Student: How can a small helical binder fit a surface that mixes charged groups, which are costly to strip of water, with hydrophobic patches? The target is a CdiI immunity protein domain-containing protein.

Target: MAKAPVIENIVRQHAEMAAHLWNIYDHHLLHPDDNPDMDEERLARLVERLEAHLDGLRTAEEAGREIAQALYAEFPEAGELFVLRMLSSSQPLKVATLNLERVRAYLAATLPQQS

Starting minibinder: MKKLSKEEAIEYQRELMEKLAPYLSPYELKTNQKAFDYYAKNFDKIHEFRLKFADPFGDIQFNQ

Folding the sequences together gives this model.
């Protein structure tokens, strides 16, 4: 299949896209009114694209994990951590349902005082 | 692992937003800008929360 140097840039972009789409998704869960045009169907499309990027990383096998690890080590942000944890998990991805309890807990703890 | 300052983290997120914008849908682009603005304005409040709860399967336990 393809050689590592060319694939490395593509694999890193998968990791960057997955982390970034996660941040967008997470923001929408907390603040859906910021973009009312992001309806359920469009959010589902975002999740599908996020999952496709994660699959791209999984197809790269060890290289995908190594690149995701390097990205998180360089930029220890929530999206990058999310990606690394998804690659370490043996369970199927269910992005559309994940973290809802954490969003609710965050909103209960902080958001009513900040609006 | 390197720990980013607030300013470094915000700069990273801005650069990533700009780099990846051509690959986002119009609906993702709008939310992306709002998410960045909120992240930058509310960094101290949400950054730690997001890191603690970046678990796709809900493995993080609730304390109380």
């Amino acid at each position: 299949m393809a050689k590592a140097p060319v694939i490395e840039n593509i694999v890193r972009q998968h990791a960057e896209m997955a982390a970034h789409l996660w941040n967008i998704y997470d923001h929408h869960l907390l603040h859906p009114d910021d973009n009312p045009d992001m309806d359920e169907e469009r959010l589902a499309r975002l999740v599908e694209r996020l999952e496709a990027h994660l699959d791209g990383l999984r197809t790269a096998e060890e290289a995908g994990r190594e690149i995701a690890q390097a990205l998180y080590a360089e930029f220890p942000e929530a999206g990058e951590l999310f990606v690394l944890r998804m690659l370490s998990s043996s369970q199927p991805l269910k992005v559309a349902t994940l973290n809802l309890e954490r969003v609710r807990a965050y909103l209960a703890a902080t958001l009513p005082q900040q609006s | 692992m390197k720990k980013l300052s607030k300013e470094e983290a915000i700069e990273y997120q801005r650069e990533l937003m700009e780099k990846l914008a051509p690959y986002l849908s119009p609906y993702e682009l709008k939310t992306n800008q709002k998410a960045f603005d909120y992240y930058a304005k509310n960094f101290d409040k949400i950054h730690e929360f997001r890191l603690k709860f970046a678990d796709p399967f809900g493995d993080i336990q609730f304390n109380q």

Tutor: We can compare each variant with the current lead, the best design so far. All structures and effects on binding here are computed rather than measured.

Student: Take Tyr12→Val/Lys19→Tyr/Leu51→Tyr in the binder. Tyr12 touches target Phe75 and Glu77 and hydrogen-bonds to Glu80, Lys19 pairs with target Glu16, and Leu51 rests against target Glu77 and Ala78.

Tutor: Predicted affinity falls sharply, and no reliable pose emerges. The three mutations' effects cannot be separated.

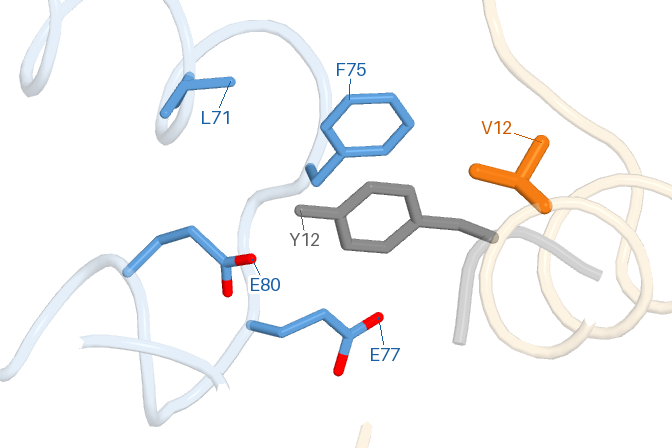
Tyr12→Val near target Phe75, Glu77 and Glu80, with the old side chain gray, the new one orange and target residues blue. Throughout, dashed lines are the polar contacts of just the one model drawn; some don't hold up in repeat predictions, and the text doesn't count them.

Student: What about Tyr12→Ile/Thr31→His/Lys34→Asn? Besides the tyrosine's contacts, Thr31 touches target Ile24 and hydrogen-bonds to Asn35, while Lys34 lies against target Asp34.

Tutor: Predicted binding is far weaker. The binder's placement is too uncertain to show why.

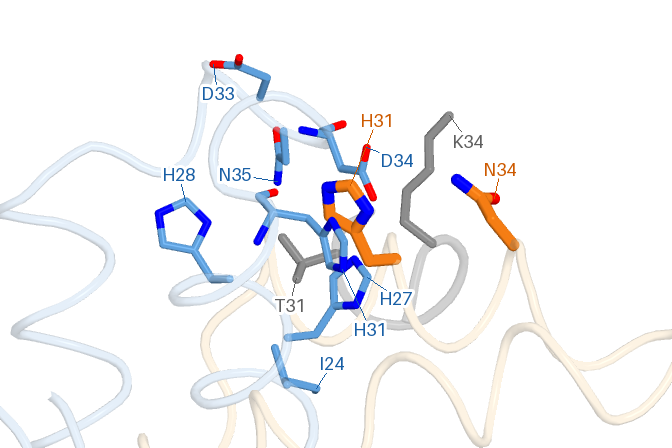
Thr31→His/Lys34→Asn, overlaid on the earlier pose near target Ile24, Asp34 and Asn35.

Student: And Ala54→Val? The alanine, in the second helix, faces target Ala78, Leu81 and Phe82.

Tutor: Computed binding goes up, making this the current lead. Valine keeps those neighbors and reaches target Trp22, with a backbone hydrogen bond to target Arg85. Its extra methyl groups probably fill spare hydrophobic space.

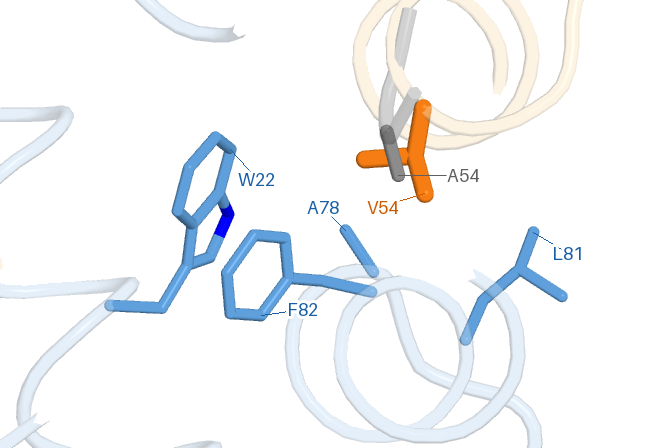
Ala54→Val among target Trp22, Ala78, Leu81 and Phe82.

Student: In that lead, binder Lys2 touches target Glu74 and bonds backbone to backbone with Ala73. What does Lys2→His do?

Tutor: The predicted effect is strongly negative, leaving no dependable pose. Histidine could make the same backbone bond, so the contacts don't explain it.

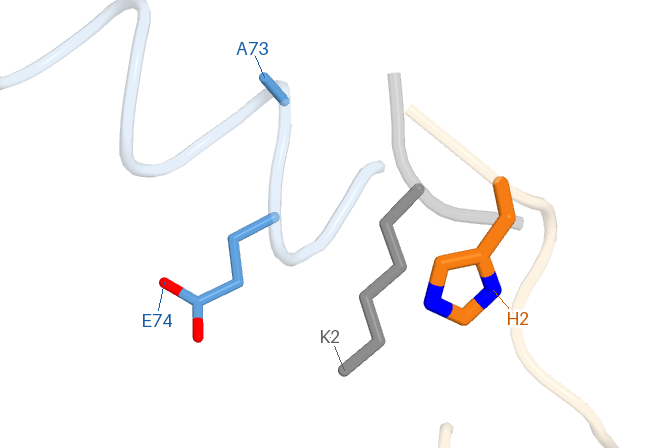
Lys2→His, overlaid on the earlier pose beside target Ala73 and Glu74.

Student: Tyr12→Phe removes the hydroxyl from the ring beside target Phe75, Glu77 and Glu80. What happens?

Tutor: The variant is predicted to bind much more weakly. Phenylalanine keeps only the Phe75 contact, and binder Gln13 loses its hydrogen bond to target Glu77. The hydroxyl's bond to Glu80 likely holds this region in place.

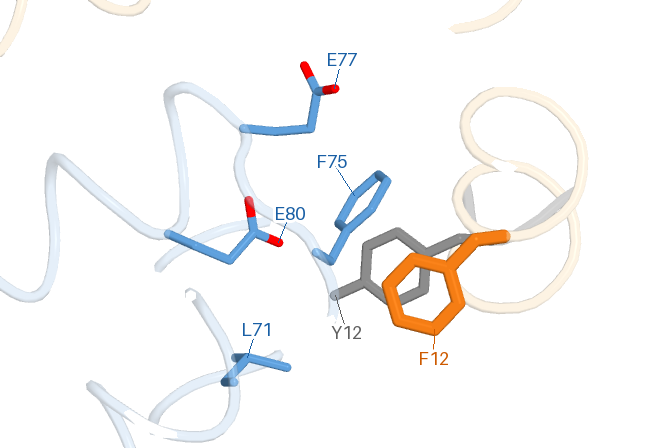
Tyr12→Phe beside target Phe75, Glu77 and Glu80.

Student: How about Glu28→Asp/Ala35→Ile/Tyr38→Phe? Glu28 touches target Leu46 and pairs with Arg49. The other two touch target His27, and Tyr38 also meets His31.

Tutor: Computed binding goes down steeply. The salt bridge and histidine contacts survive, and Asp28 and Ile35 both touch target Ile24, but binder Tyr23 loses its backbone hydrogen bond to target Arg49. A shorter acid or added bulk may disturb the fit, though neither is isolated.

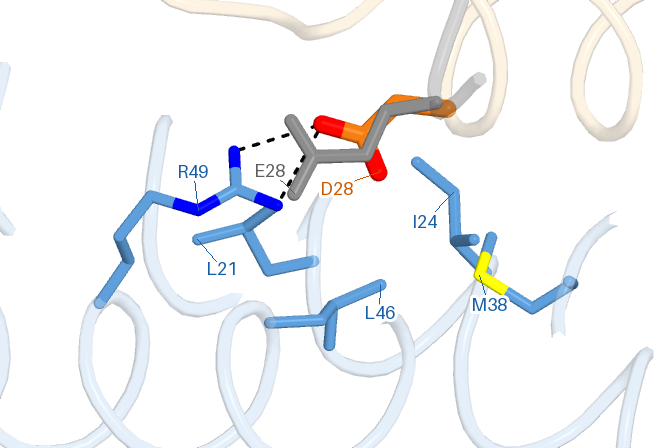
Glu28→Asp near target Ile24, Leu46 and Arg49.

Student: And Tyr27→Glu? This tyrosine lies against target Asp37, Met38 and Arg42, with a hydrogen bond to Arg42 and a backbone one to Asn35.

Tutor: Predicted affinity falls a long way. Glutamate keeps those neighbors and forms a salt bridge with Arg42, but the binder shifts, losing its Lys2 contacts and Gln13's bond to target Glu77. Those losses may outweigh the new charge pair.

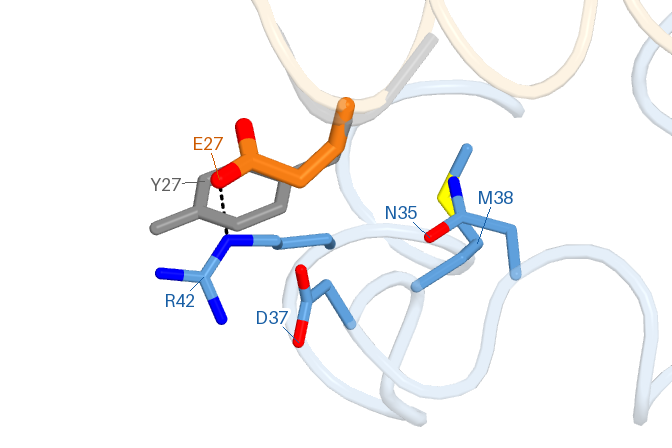
Tyr27→Glu beside target Asn35, Asp37, Met38 and Arg42.

Student: At the binder's N-terminus, Met1 touches target Tyr72, Ala73 and Pro76. What of Met1→Pro?

Tutor: Predicted binding is stronger, so Pro1 joins Val54 in the current lead. Proline sits against target Tyr72 and Pro76, while binder Phe49 gains target Thr110. The rigid ring may suit those neighbors better than a flexible chain.

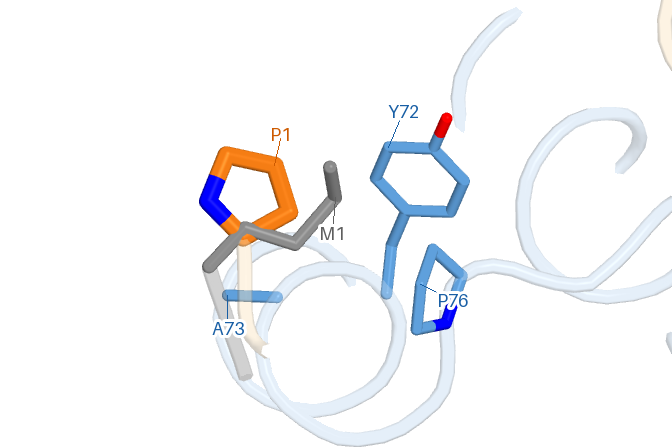
Met1→Pro beside target Tyr72, Ala73 and Pro76.

Student: Consider Lys34→Asn/Tyr39→Asn/Arg50→Asn. Lys34 touches target Asp34, Tyr39 hydrogen-bonds to target Glu77, and Arg50 bonds to target Asn23 and pairs with Asp26.

Tutor: The predicted effect is large and negative. Asn34 bonds to target Asp34's backbone and Asn50 to target Arg102, but Asn39 finds no stable partner. The shorter side chains give up the links to Glu77 and Asp26, a plausible shared cause.

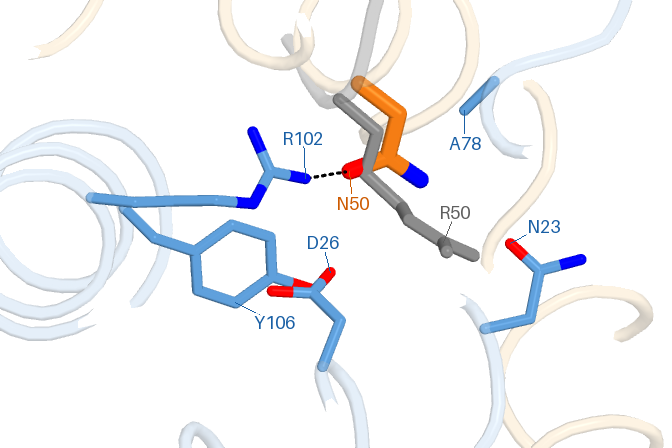
Arg50→Asn near target Asn23, Asp26 and Arg102.

Student: What about Leu20→Met/Glu28→Gln/Lys45→Ala? Leu20 meets target Glu16, Met17 and His20; Glu28 meets target Met38, Leu46 and Arg49; Lys45 grazes target Pro112.

Tutor: Computed binding goes far down, without a trustworthy pose. Neutralizing the partner of target Arg49 is one suspect among three.

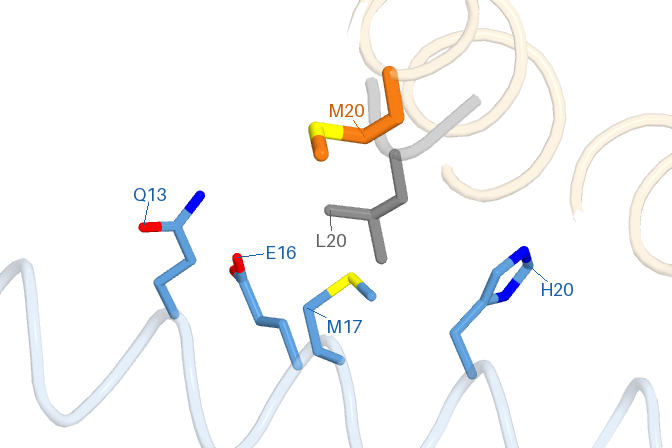
Leu20→Met, overlaid on the earlier pose near target Glu16, Met17 and His20.

Student: And Tyr12→Leu/Tyr38→Asp/Ile60→Tyr? Tyr12 bonds to target Glu80, Tyr38 covers target His27 and His31, and Ile60 has no consistent contact.

Tutor: Predicted binding is much weaker, and the pose is unresolved. Losing Tyr12 could suffice, judging by Tyr12→Phe, but the others may contribute.

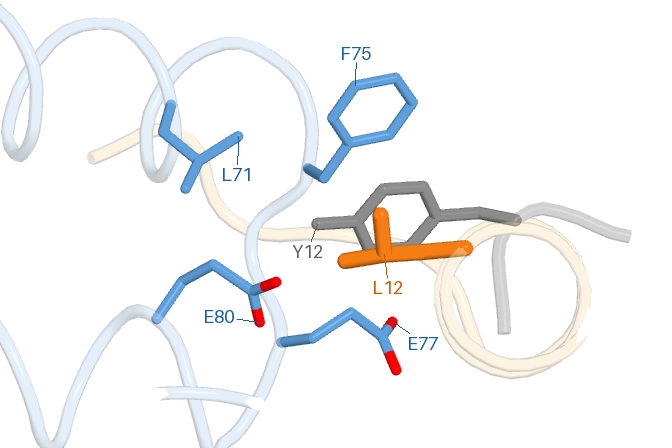
Tyr12→Leu, overlaid on the earlier pose near target Phe75, Glu77 and Glu80.

Student: Tyr12→Gln puts an amide where the ring meets target Phe75, Glu77 and Glu80. How does it fare?

Tutor: Predicted affinity falls heavily. The binder moves, and glutamine retains only Phe75. A hydrogen-bond donor apparently also needs tyrosine's reach and shape.

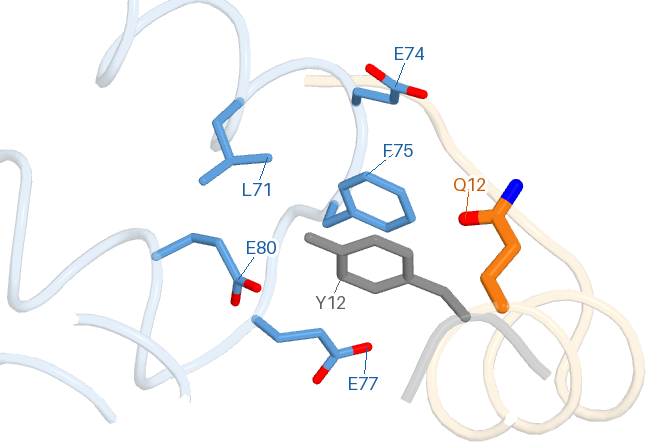
Tyr12→Gln beside target Phe75, Glu77 and Glu80.

Student: What about Leu51→Asp? The leucine now touches target Glu77, Ala78 and Leu81.

Tutor: This variant is predicted to bind far more weakly and cannot be placed reliably. Aspartate probably sacrifices hydrophobic packing while bringing a like charge near Glu77.

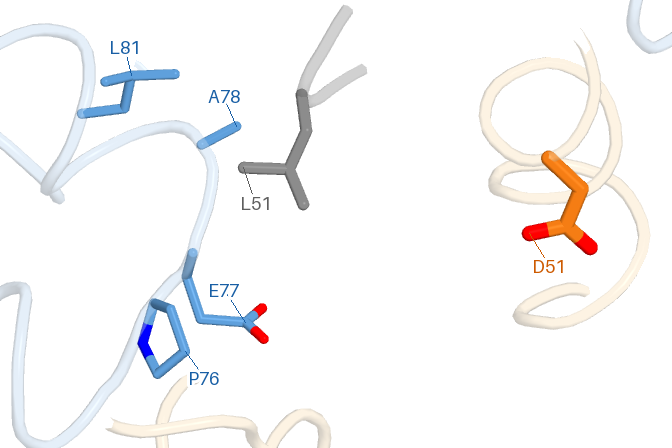
Leu51→Asp, overlaid on the earlier pose near target Glu77, Ala78 and Leu81.

Student: And Tyr12→Met, a flexible hydrophobic chain in place of the ring by target Phe75 and the two glutamates?

Tutor: Computed binding goes down sharply. Like phenylalanine and glutamine, methionine holds only Phe75, and binder Gln13 loses target Glu77. Hydrophobic contact alone seems insufficient.

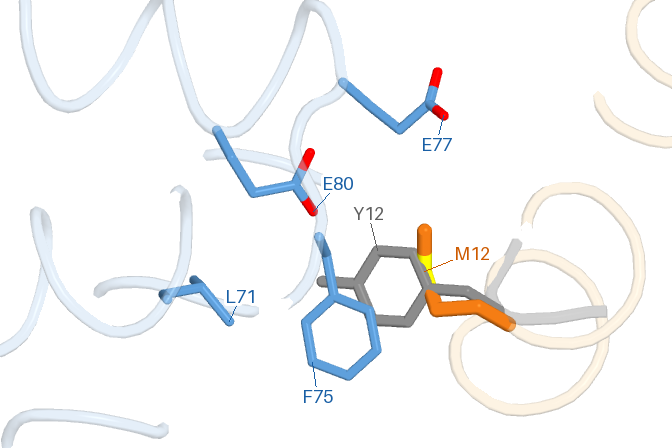
Tyr12→Met beside target Phe75, Glu77 and Glu80.

Student: Consider Asn32→Ser/Pro56→Asp/Gly58→Leu. Asn32 hydrogen-bonds to target His20 and touches Ile24, Pro56 brushes target Arg85, and Gly58 has no regular partner.

Tutor: Predicted affinity rises, and all three enter the current lead. Ser32 keeps only Ile24, Asp56 hydrogen-bonds to target Tyr106, and Leu58 nestles against target Phe82, Arg85 and Met86. Replacing proline and glycine may also steady the helix, but no single mutation can take the credit.

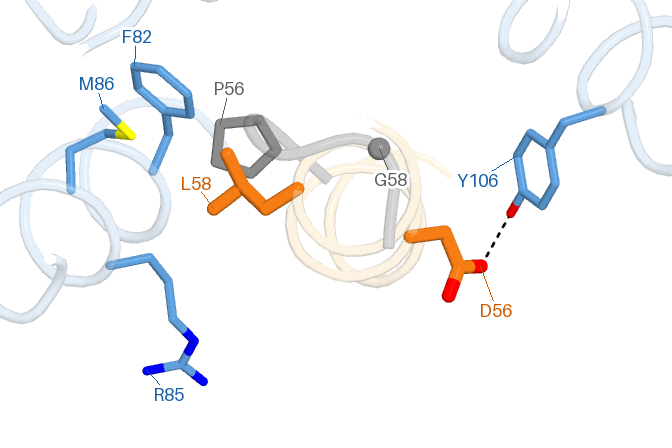
Gly58→Leu/Pro56→Asp near target Phe82, Arg85, Met86 and Tyr106, with the old binder overlaid on the new pose.

Student: How about Tyr23→His/Leu24→Val/Asp55→Phe? Tyr23 touches target Met17 and has a backbone bond to Arg49, Leu24 meets target His20 and Ile24, and Asp55 pairs with target Arg85.

Tutor: Predicted binding is about the same, so the lead stays. His23 preserves both contacts, Val24 only skims the surface, and Phe55 trades the salt bridge for packing against target Leu81 and Arg85. Gains and losses may cancel.

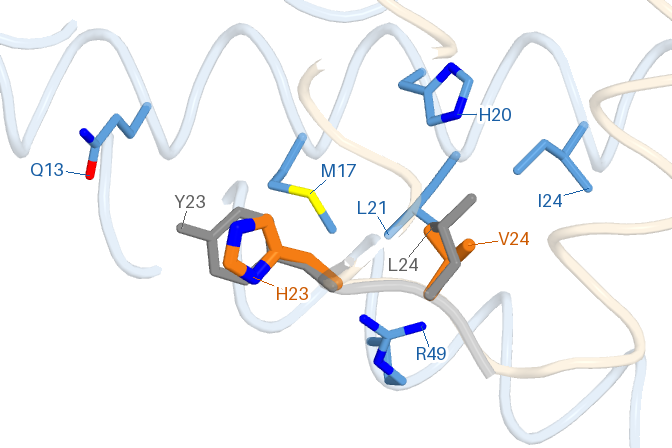
Leu24→Val/Tyr23→His near target Met17, His20, Ile24 and Arg49.

Student: What does Tyr27→Glu do in this lead, where the tyrosine still meets target Asn35, Asp37, Met38 and Arg42?

Tutor: Computed binding hardly changes, and tyrosine is retained. Glutamate again pairs with Arg42, but now binder Lys2 and Gln13 keep their contacts. Perhaps better anchoring elsewhere lets this lead tolerate the mutation.

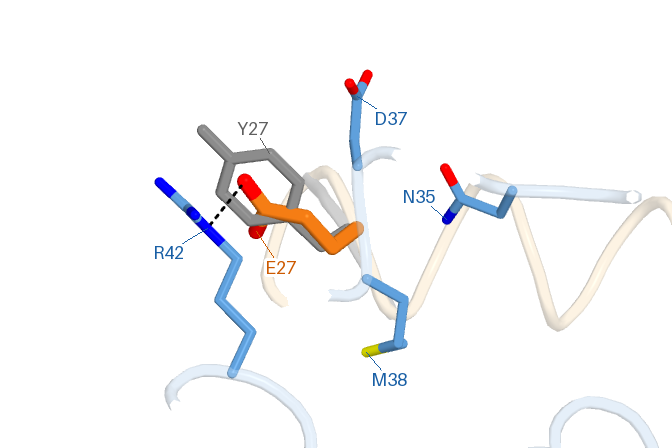
Tyr27→Glu beside target Asn35, Asp37, Met38 and Arg42.

Student: Which design ranks highest overall?

Tutor: The one carrying Met1→Pro/Asn32→Ser/Ala54→Val/Pro56→Asp/Gly58→Leu, predicted to bind far more tightly than the start: PKKLSKEEAIEYQRELMEKLAPYLSPYELKTSQKAFDYYAKNFDKIHEFRLKFVDDFLDIQFNQ

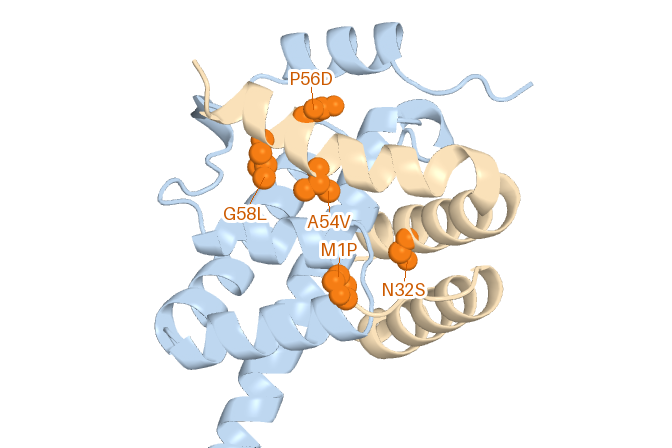
The final complex, with the target pale blue, the binder pale orange and side chains that differ from the start as orange spheres.

Student: So what does this target want from a binder?

Tutor: The predictions favor tyrosine at binder position 12, spanning target Phe75 and Glu80, with Gln13, Tyr39 and His47 hydrogen-bonding to target Glu77. They favor hydrophobic side chains at 51, 54 and 58 along the target helix from Ala78 to Met86, and proline then lysine at the N-terminus. Binder Glu28 and Arg50 seem worth keeping opposite target Arg49 and Asp26, although that evidence, like Leu58's, comes from combined mutations.

They argue against replacing Tyr12, putting an acid at 51 or shortening several polar side chains that already reach partners. A new salt bridge, as at position 27, need not raise predicted affinity, so judge it with the rest of the interface.